# Mutating a nanobody against a DUF1064 domain-containing protein

A surface that mixes hydrophobic side chains, charged groups and exposed backbone poses a chemical problem: a binder must cover the greasy parts without leaving polar groups stripped of water and unpaired. The site on this target, a DUF1064 domain-containing protein, spread that mixture across strands, loops and helices.

Target sequence: MDGYTFDSLSEARRYGELKIEELAGNISALKVHPRFCLDVNGVHVCDYEADFTYCRNGRFVVEDVKSTATVTRLYRVKKKLMLAVLGITIQEVYGT

Starting nanobody (VHH): EVQLVESGGGLVQAGGSLRLSCVASGINPNLYAAAWYRQPPGNERDWVATIANGNTFYADSVKGRFTVSRDNAKNTLYLQMNSLEPEDTATYYCWDQARRIWGQGTLVTVSS

Folding the sequences together gives this model.
Amino acid sequence: MDGYTFDSLSEARRYGELKIEELAGNISALKVHPRFCLDVNGVHVCDYEADFTYCRNGRFVVEDVKSTATVTRLYRVKKKLMLAVLGITIQEVYGT
Amino acid sequence: EVQLVESGGGLVQAGGSLRLSCVASGINPNLYAAAWYRQPPGNERDWVATIANGNTFYADSVKGRFTVSRDNAKNTLYLQMNSLEPEDTATYYCWDQARRIWGQGTLVTVSS
């Protein structure tokens, strides 16, 4: 879809929704699969790959499309690191 | 406690350039995750650019014209603004994402 490979049908559907919102002017600066390096005191701990980033209502948003199967222990750790290291609260969107 | 001080704002003609600086001071004043926002006269504060550890993100309206960067040795966040337009007129604020702290702002006025 637009040259991207999505990890699930829910993620692909969300991309379609966001693309429509971008065309309508409701969001901007849509990126797919942006990666965040999570380093602590110069030591690389892990990477987190968000599903999307964009601007909505003048605010930078980092989004992850979730289901019960994708809220793993590893994801929960990365979510905490995103908040603790970068101050970023991930917007979780649950797919249908 | 970290404090942020922006500088480099001023009056510039359309097509011109400015470089804004945001100096962080205090205890452990690193700016690993930081951003620039701007507030045009009479409007809400809008996102301009974010730097998160080394990754950079830009609003569509500034992409290709503005560059965010960081000098870790000086604990300074920069915004290089090129090809300025009157619509870029705003008070520009530095945002420390990790600590959720704003600077005081620096005014940029772009005349036509």

All structures and all changes in binding described here were computed, and none was measured. Residues are numbered sequentially along each chain, not by an antibody scheme. Each round mutated the best design so far, the incumbent, and was judged against it.

## Round 1: Y58I

Y58I, in CDR2, was predicted to be neutral. The binder's Tyr58 only grazed the target's Ala29, as did isoleucine, so the ring and its hydroxyl probably offered the interface little. The starting design remained the incumbent.

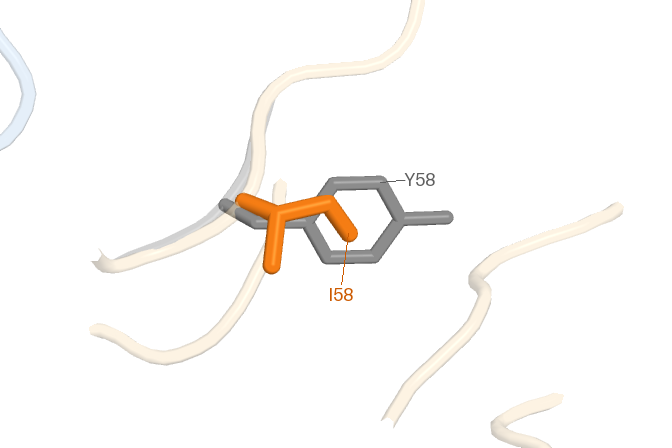
Y58I, with the old side chain gray and the new one orange; target residues, blue in the close-ups, are too distant to appear here. Here and below, any dashes link polar atoms that lie close in one sampled model; the text goes by what most predictions agree on, which may be fewer bonds.

## Round 2: N53K and A98R

Together, N53K in CDR2 and A98R in CDR3 were expected to help. The binder's Asn53 had hydrogen-bonded to the target's Asp39 and Cys37 backbone. Lysine gave up the backbone bond but lay against Asp39 and formed a salt bridge with it.

Where Ala98 had only brushed the target's Val85, Leu86 and Gly87, the longer arginine rested on Gly87. Either the charge pairing or the added packing could have accounted for the gain. Both mutations were carried forward.

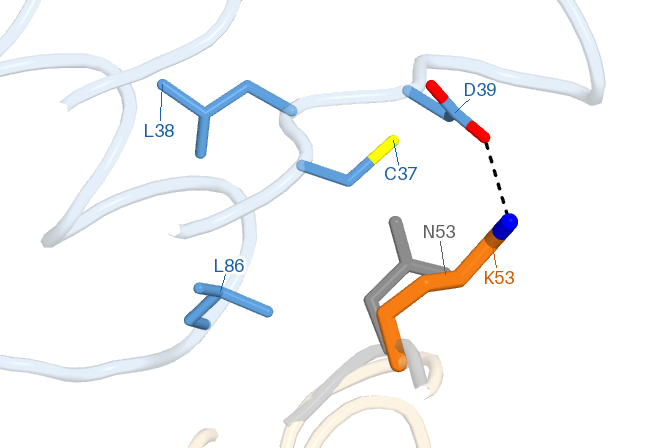
N53K beside the target's Cys37, Leu38, Asp39 and Leu86.

## Round 3: F57L and R100Y

Combining F57L in CDR2 with R100Y in CDR3 was predicted to be strongly deleterious. The binder's Phe57 had nestled among the target's Lys31, Pro34, Phe36 and Phe60, while Arg100 had hydrogen-bonded to the target's Thr89 and Gly87 backbone.

The variant could not be placed reliably, so its contacts were unknown. Leucine lacks the flat aromatic face and tyrosine the guanidinium donors, and either loss might have mattered. Neither mutation was kept.

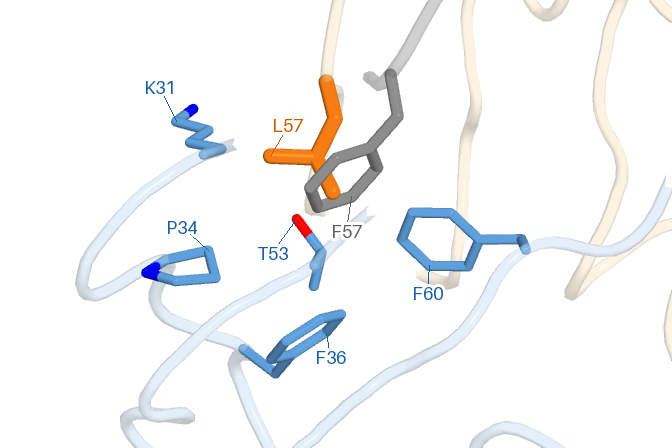
F57L among the target's Lys31, Pro34, Phe36, Thr53 and Phe60.

## Round 4: R100K

R100K was expected to make little difference. Lysine preserved the hydrogen bond to the target's Gly87 backbone but not the one to Thr89, and the binder's Arg98 slipped off Gly87. The lost contacts therefore seemed dispensable. The incumbent kept Arg100.

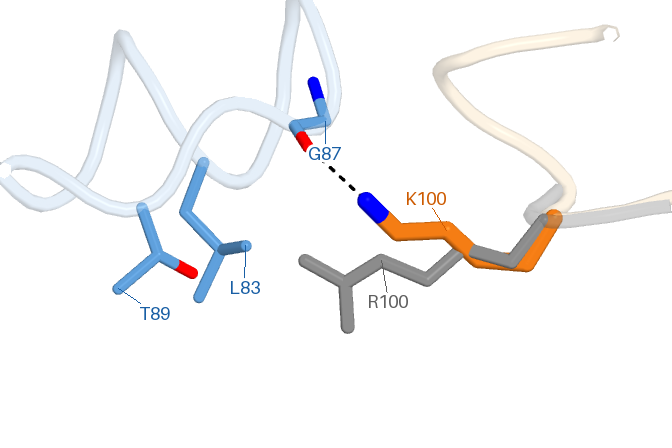
R100K near the target's Leu83, Gly87 and Thr89.

## Round 5: F57Y

On its own, F57Y was expected to hurt badly. No dependable pose emerged to replace the one in which Phe57 sat against the target's Lys31, Pro34, Phe36 and Phe60. Tyrosine adds only a hydroxyl, but that lengthens the side chain and is costly to dehydrate, which plausibly ill suited this largely nonpolar pocket. Phenylalanine stayed.

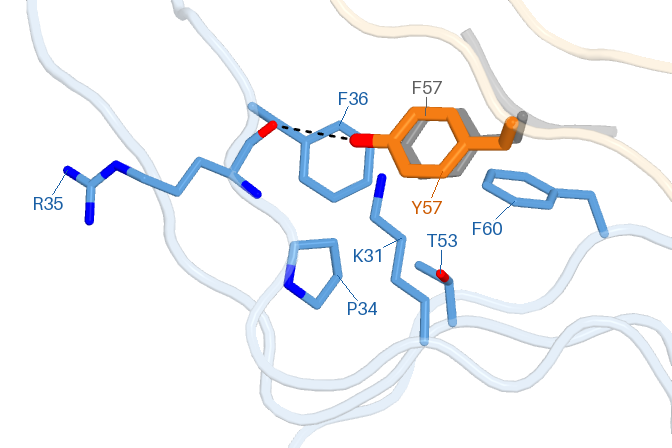
F57Y with the target's Lys31, Pro34, Arg35, Phe36, Thr53 and Phe60.

## Round 6: A33S

A33S, in CDR1, was predicted to be strongly beneficial. Alanine had rested against the target's Leu86; serine kept that contact and added a hydrogen bond to the Leu86 backbone.

Even a hydrophobic residue has a polar backbone, and serine can reach it with very little extra bulk. That combination was the likely source of the gain. A33S joined the incumbent.

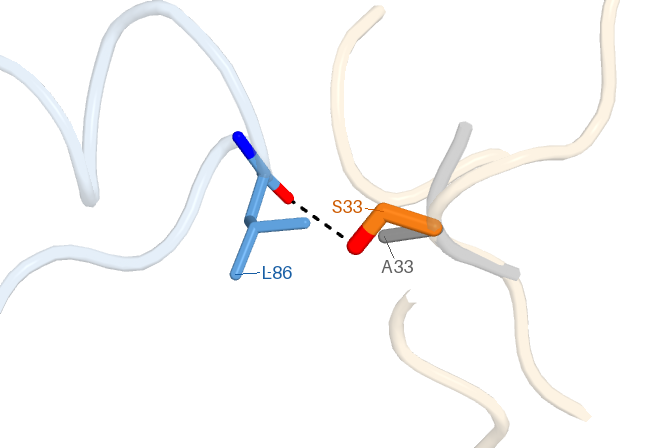
A33S next to the target's Leu86.

## Round 7: Y58M

The prediction for Y58M was neutral. Like tyrosine and isoleucine, methionine merely skimmed the target's Ala29. The binder's Arg100 lost its hydrogen bond to the target's Thr89, again without evident cost. The mutation was not adopted.

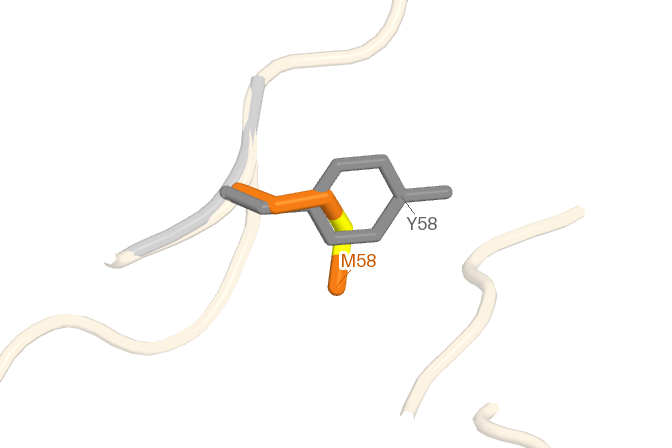
Y58M, with no target residue near enough to be drawn.

## Round 8: K53G

K53G was expected to help. In the incumbent, Lys53 had leaned on the target's Cys37 and formed a salt bridge with Asp39. Glycine surrendered both and made a backbone-to-backbone hydrogen bond with Cys37.

Glycine can adopt conformations that other residues find strained, which may have let CDR2 meet the target strand more comfortably. Surface salt bridges often yield little, since water competes for both charges. This variant became the incumbent.

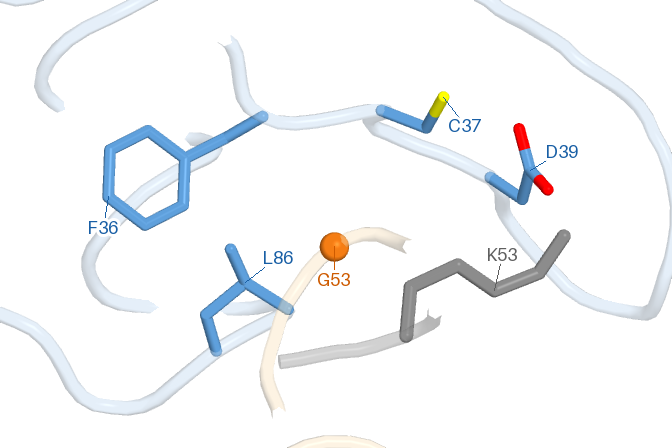
K53G beside the target's Phe36, Cys37, Asp39 and Leu86.

## Round 9: F57Y and R98K

Pairing F57Y with R98K was predicted to be highly deleterious. Here Tyr57 was modelled in the pocket, where it gained a hydrogen bond to the target's Arg35 backbone but lost contact with the target's Thr53. Lys98 traded arginine's packing against the target's Val85 and Gly87 for a bond to the Ala84 backbone.

New hydrogen bonds thus did not guarantee a better design. Round 5 made tyrosine the likelier cause, although lysine was never tested alone at position 98. The pair was discarded.

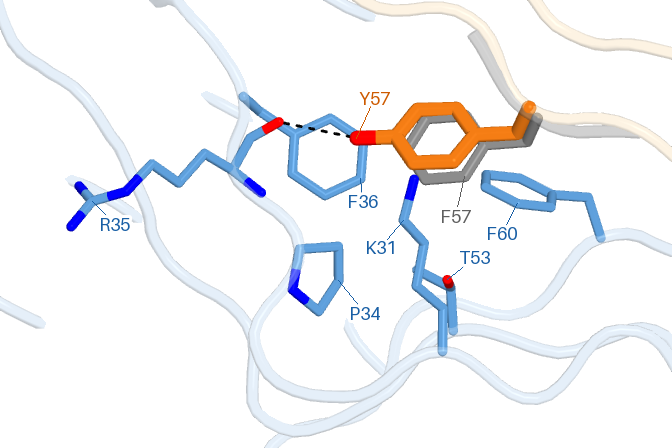
F57Y amid the target's Lys31, Pro34, Arg35, Phe36, Thr53 and Phe60.

## Round 10: S33I and R98L

S33I with R98L was expected to hurt severely. Ser33 had bonded to the target's Leu86 backbone and Arg98 had covered the target's Val85 and Gly87, but the variant had no trustworthy pose for comparison. Isoleucine replaces the hydroxyl with branched bulk, a plausible problem, though its effect could not be separated from that of R98L. The incumbent stood.

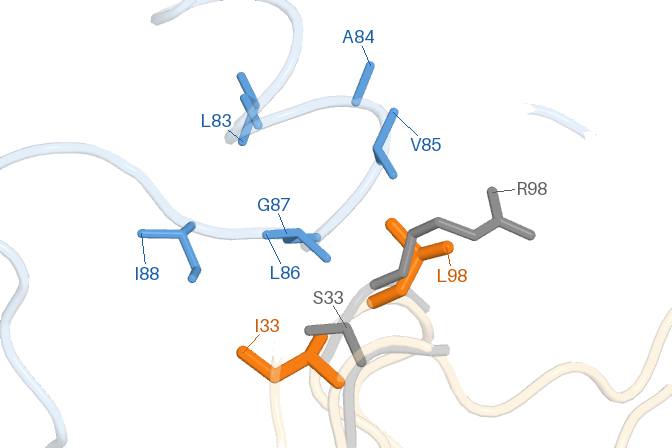
S33I and R98L along the target's stretch from Leu83 to Ile88.

## Round 11: T50Y

T50Y, in CDR2, was predicted to be deleterious. Threonine had touched the target's Phe60, and tyrosine reached Ile88 as well, while the binder's Gln97 lost its own contact with Ile88. The binder's Tyr32 newly met the target's Val85 and Leu86 and bonded to the Cys37 backbone.

These mostly added contacts did not explain the decline; perhaps the large ring disturbed the surrounding fit. Thr50 was retained.

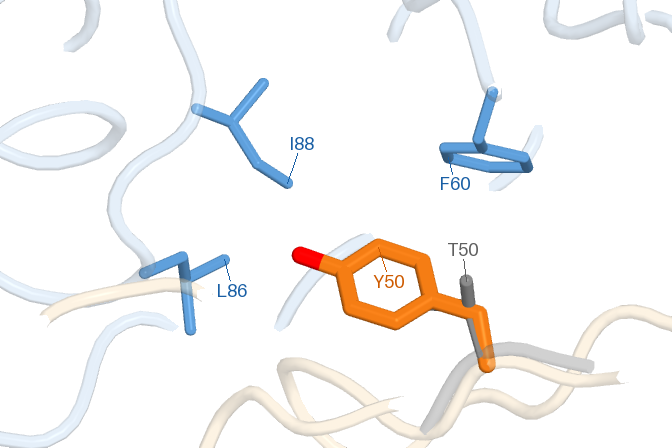
T50Y near the target's Phe60, Leu86 and Ile88.

## Round 12: S33L

A strongly deleterious effect was predicted for S33L. Leucine's side chain cannot make serine's hydrogen bond to the target's Leu86 backbone, and no reliable pose was found. Because alanine also lacked a hydroxyl yet had sat against Leu86, excess size was probably part of the trouble. Ser33 remained.

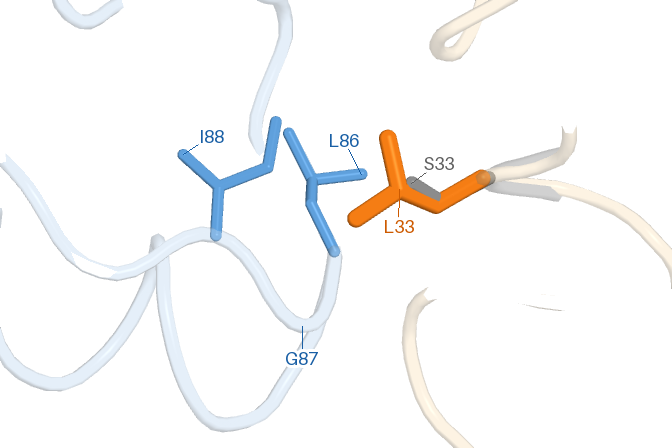
S33L, with the variant laid onto the earlier design's pose, beside the target's Leu86, Gly87 and Ile88.

## Round 13: G53F and F57D

G53F and F57D together were expected to hurt greatly. The nanobody shifted to a different pose. Phe53 lost glycine's backbone bond to the target's Cys37 and settled against Phe36, Phe60, Leu86 and Ile88. The binder's Asp57 lay outside the old pocket, bonding to the target's Ser28 and touching Cys55.

Burying a carboxylate is expensive, so aspartate may have disfavored the old pose while the new ring favored another. Neither mutation was carried forward.

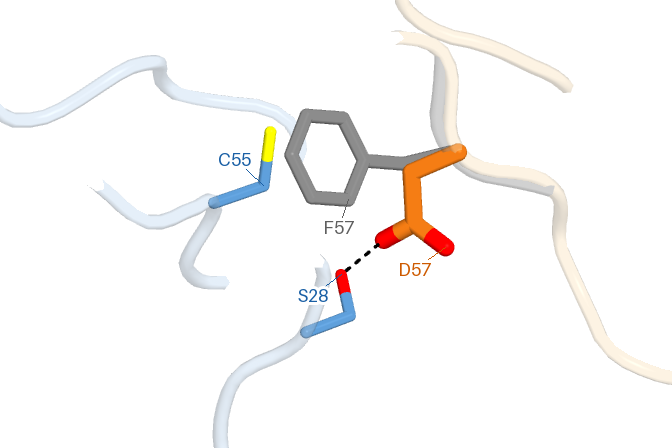
F57D, with the old binder laid onto the new pose, near the target's Ser28 and Cys55.

## Round 14: F57N and Q97L

F57N with the CDR3 mutation Q97L was predicted to be strongly deleterious. Asn57 bonded to the target's Lys31 and still touched it and Phe60, but no longer reached Pro34, Phe36 or Thr53. Leu97 kept contact with the target's Ile88 while losing glutamine's packing and backbone bond at Gly87.

The binder's Arg100 also lost its bond to Gly87, and its Asp60 stopped resting on the target's Ala29. With losses so scattered, neither mutation could be singled out, and both were dropped.

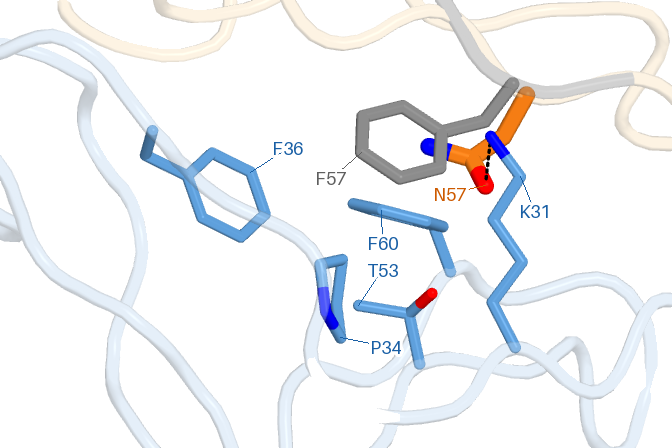
F57N among the target's Lys31, Pro34, Phe36, Thr53 and Phe60.

## Round 15: A52M and R100L

A52M in CDR2 and R100L were jointly expected to hurt. Methionine extended alanine's contact with the target's Phe36 to Phe60 and Ile88, whereas Leu100 lost the bond to the target's Gly87 backbone and found no lasting partner.

Elsewhere, the binder's Tyr32 gained contacts with the target's Cys37, Asp39 and Val85, but its Thr56 and Arg98 let go of the target's Lys31 and Gly87, respectively. Crowding at position 52 or the lost hydrogen bonds could have been responsible. The incumbent was unchanged.

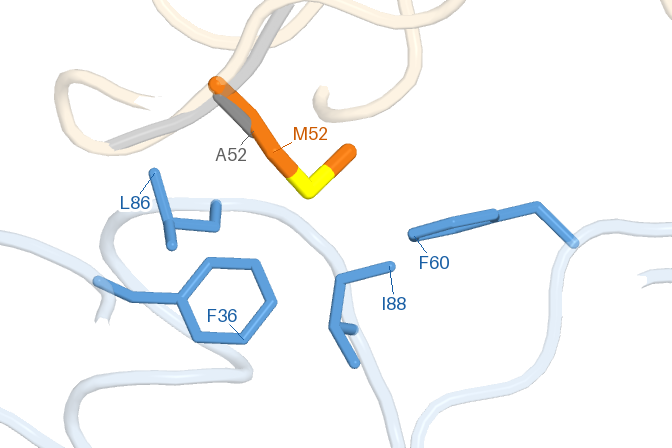
A52M with the target's Phe36, Phe60, Leu86 and Ile88.

## Round 16: S33W

S33W was predicted to be severely deleterious. The variant could not be positioned with confidence. Tryptophan removed the hydroxyl that had bonded to the target's Leu86 backbone and, like leucine, probably needed more room than the position offered. Serine was kept.

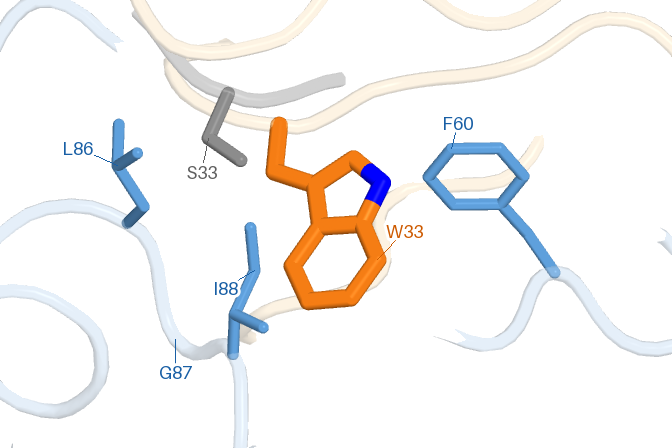
S33W near the target's Phe60, Leu86, Gly87 and Ile88.

## Round 17: R98I

R98I was expected neither to help nor to hurt. Arginine had lain against the target's Val85 and Gly87; isoleucine lay against Val85 and Leu86, joined there by the binder's Tyr32. One patch of packing apparently substituted for another, suggesting that position 98 did not need a positive charge. Arg98 stayed in the incumbent.

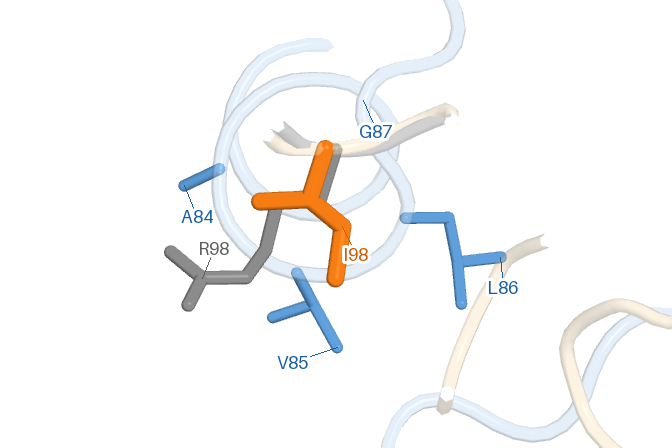
R98I beside the target's Ala84, Val85, Leu86 and Gly87.

## Round 18: N30G

For N30G, in CDR1, the predicted effect was neutral. Neither asparagine nor glycine engaged the target consistently, and the binder's Arg98 lost contact with the target's Gly87 at no apparent cost. The mutation was not retained.

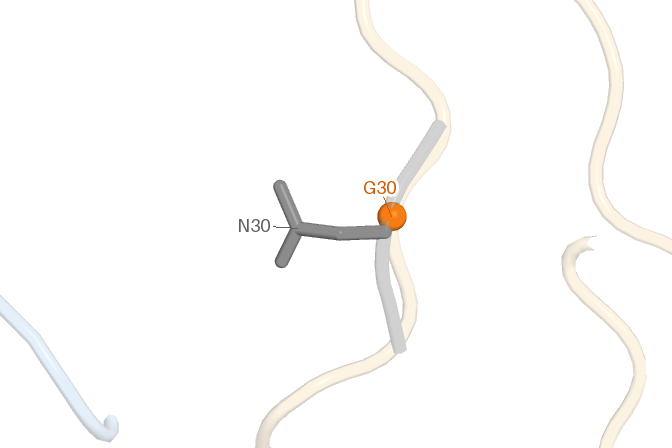
N30G, with no target residue close enough to be shown.

## The resulting design

The best design was the incumbent from round 8, which differed from the start by A33S, N53G and A98R. It was predicted to bind far better than the starting nanobody, and its interface was modelled with confidence.

Final sequence: EVQLVESGGGLVQAGGSLRLSCVASGINPNLYSAAWYRQPPGNERDWVATIAGGNTFYADSVKGRFTVSRDNAKNTLYLQMNSLEPEDTATYYCWDQRRRIWGQGTLVTVSS

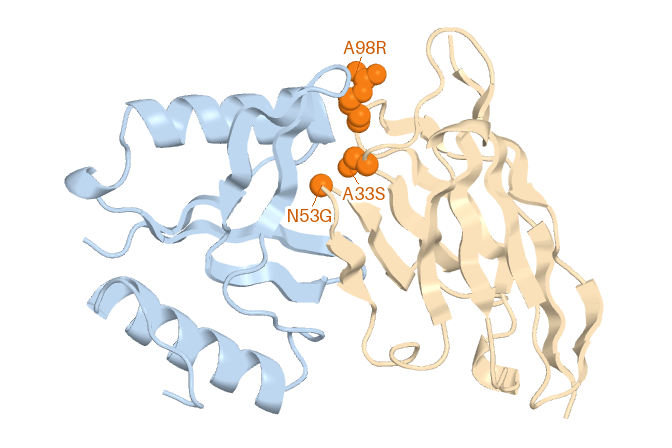
The whole final complex, with the target pale blue, the binder pale orange and the side chains that differ from the start as orange spheres.

## What this target wants from a binder

The predictions favored a nonpolar aromatic anchor surrounded by hydrogen bonds to the target's backbone. The anchor was the binder's Phe57, seated among the target's Lys31, Pro34, Phe36, Thr53 and Phe60. Every variant that replaced it fared far worse, although only tyrosine was tested alone. Small residues were favored at two other binder positions: serine at 33, bonding to the target's Leu86 backbone, and glycine at 53, pairing with the Cys37 backbone in preference to a lysine salt bridge.

In CDR3, Gln97 and Arg100 supplied hydrogen bonds to the target's Gly87 backbone. Lysine served about as well at position 100, as did isoleucine for packing at 98, and the mutations at binder positions 30 and 58 changed little. The binder's Trp47, Asn55, Thr56 and Asp60 also lined the modelled interface but were never varied, so their preferences remained unknown, as did any cost of placing Asp60 near the target's like-charged Glu22.

The predictions argued against bulky side chains at binder position 33, a large ring at 50 and even an added hydroxyl at 57. They favored keeping the anchor intact and meeting the target's exposed backbone with residues small enough to fit.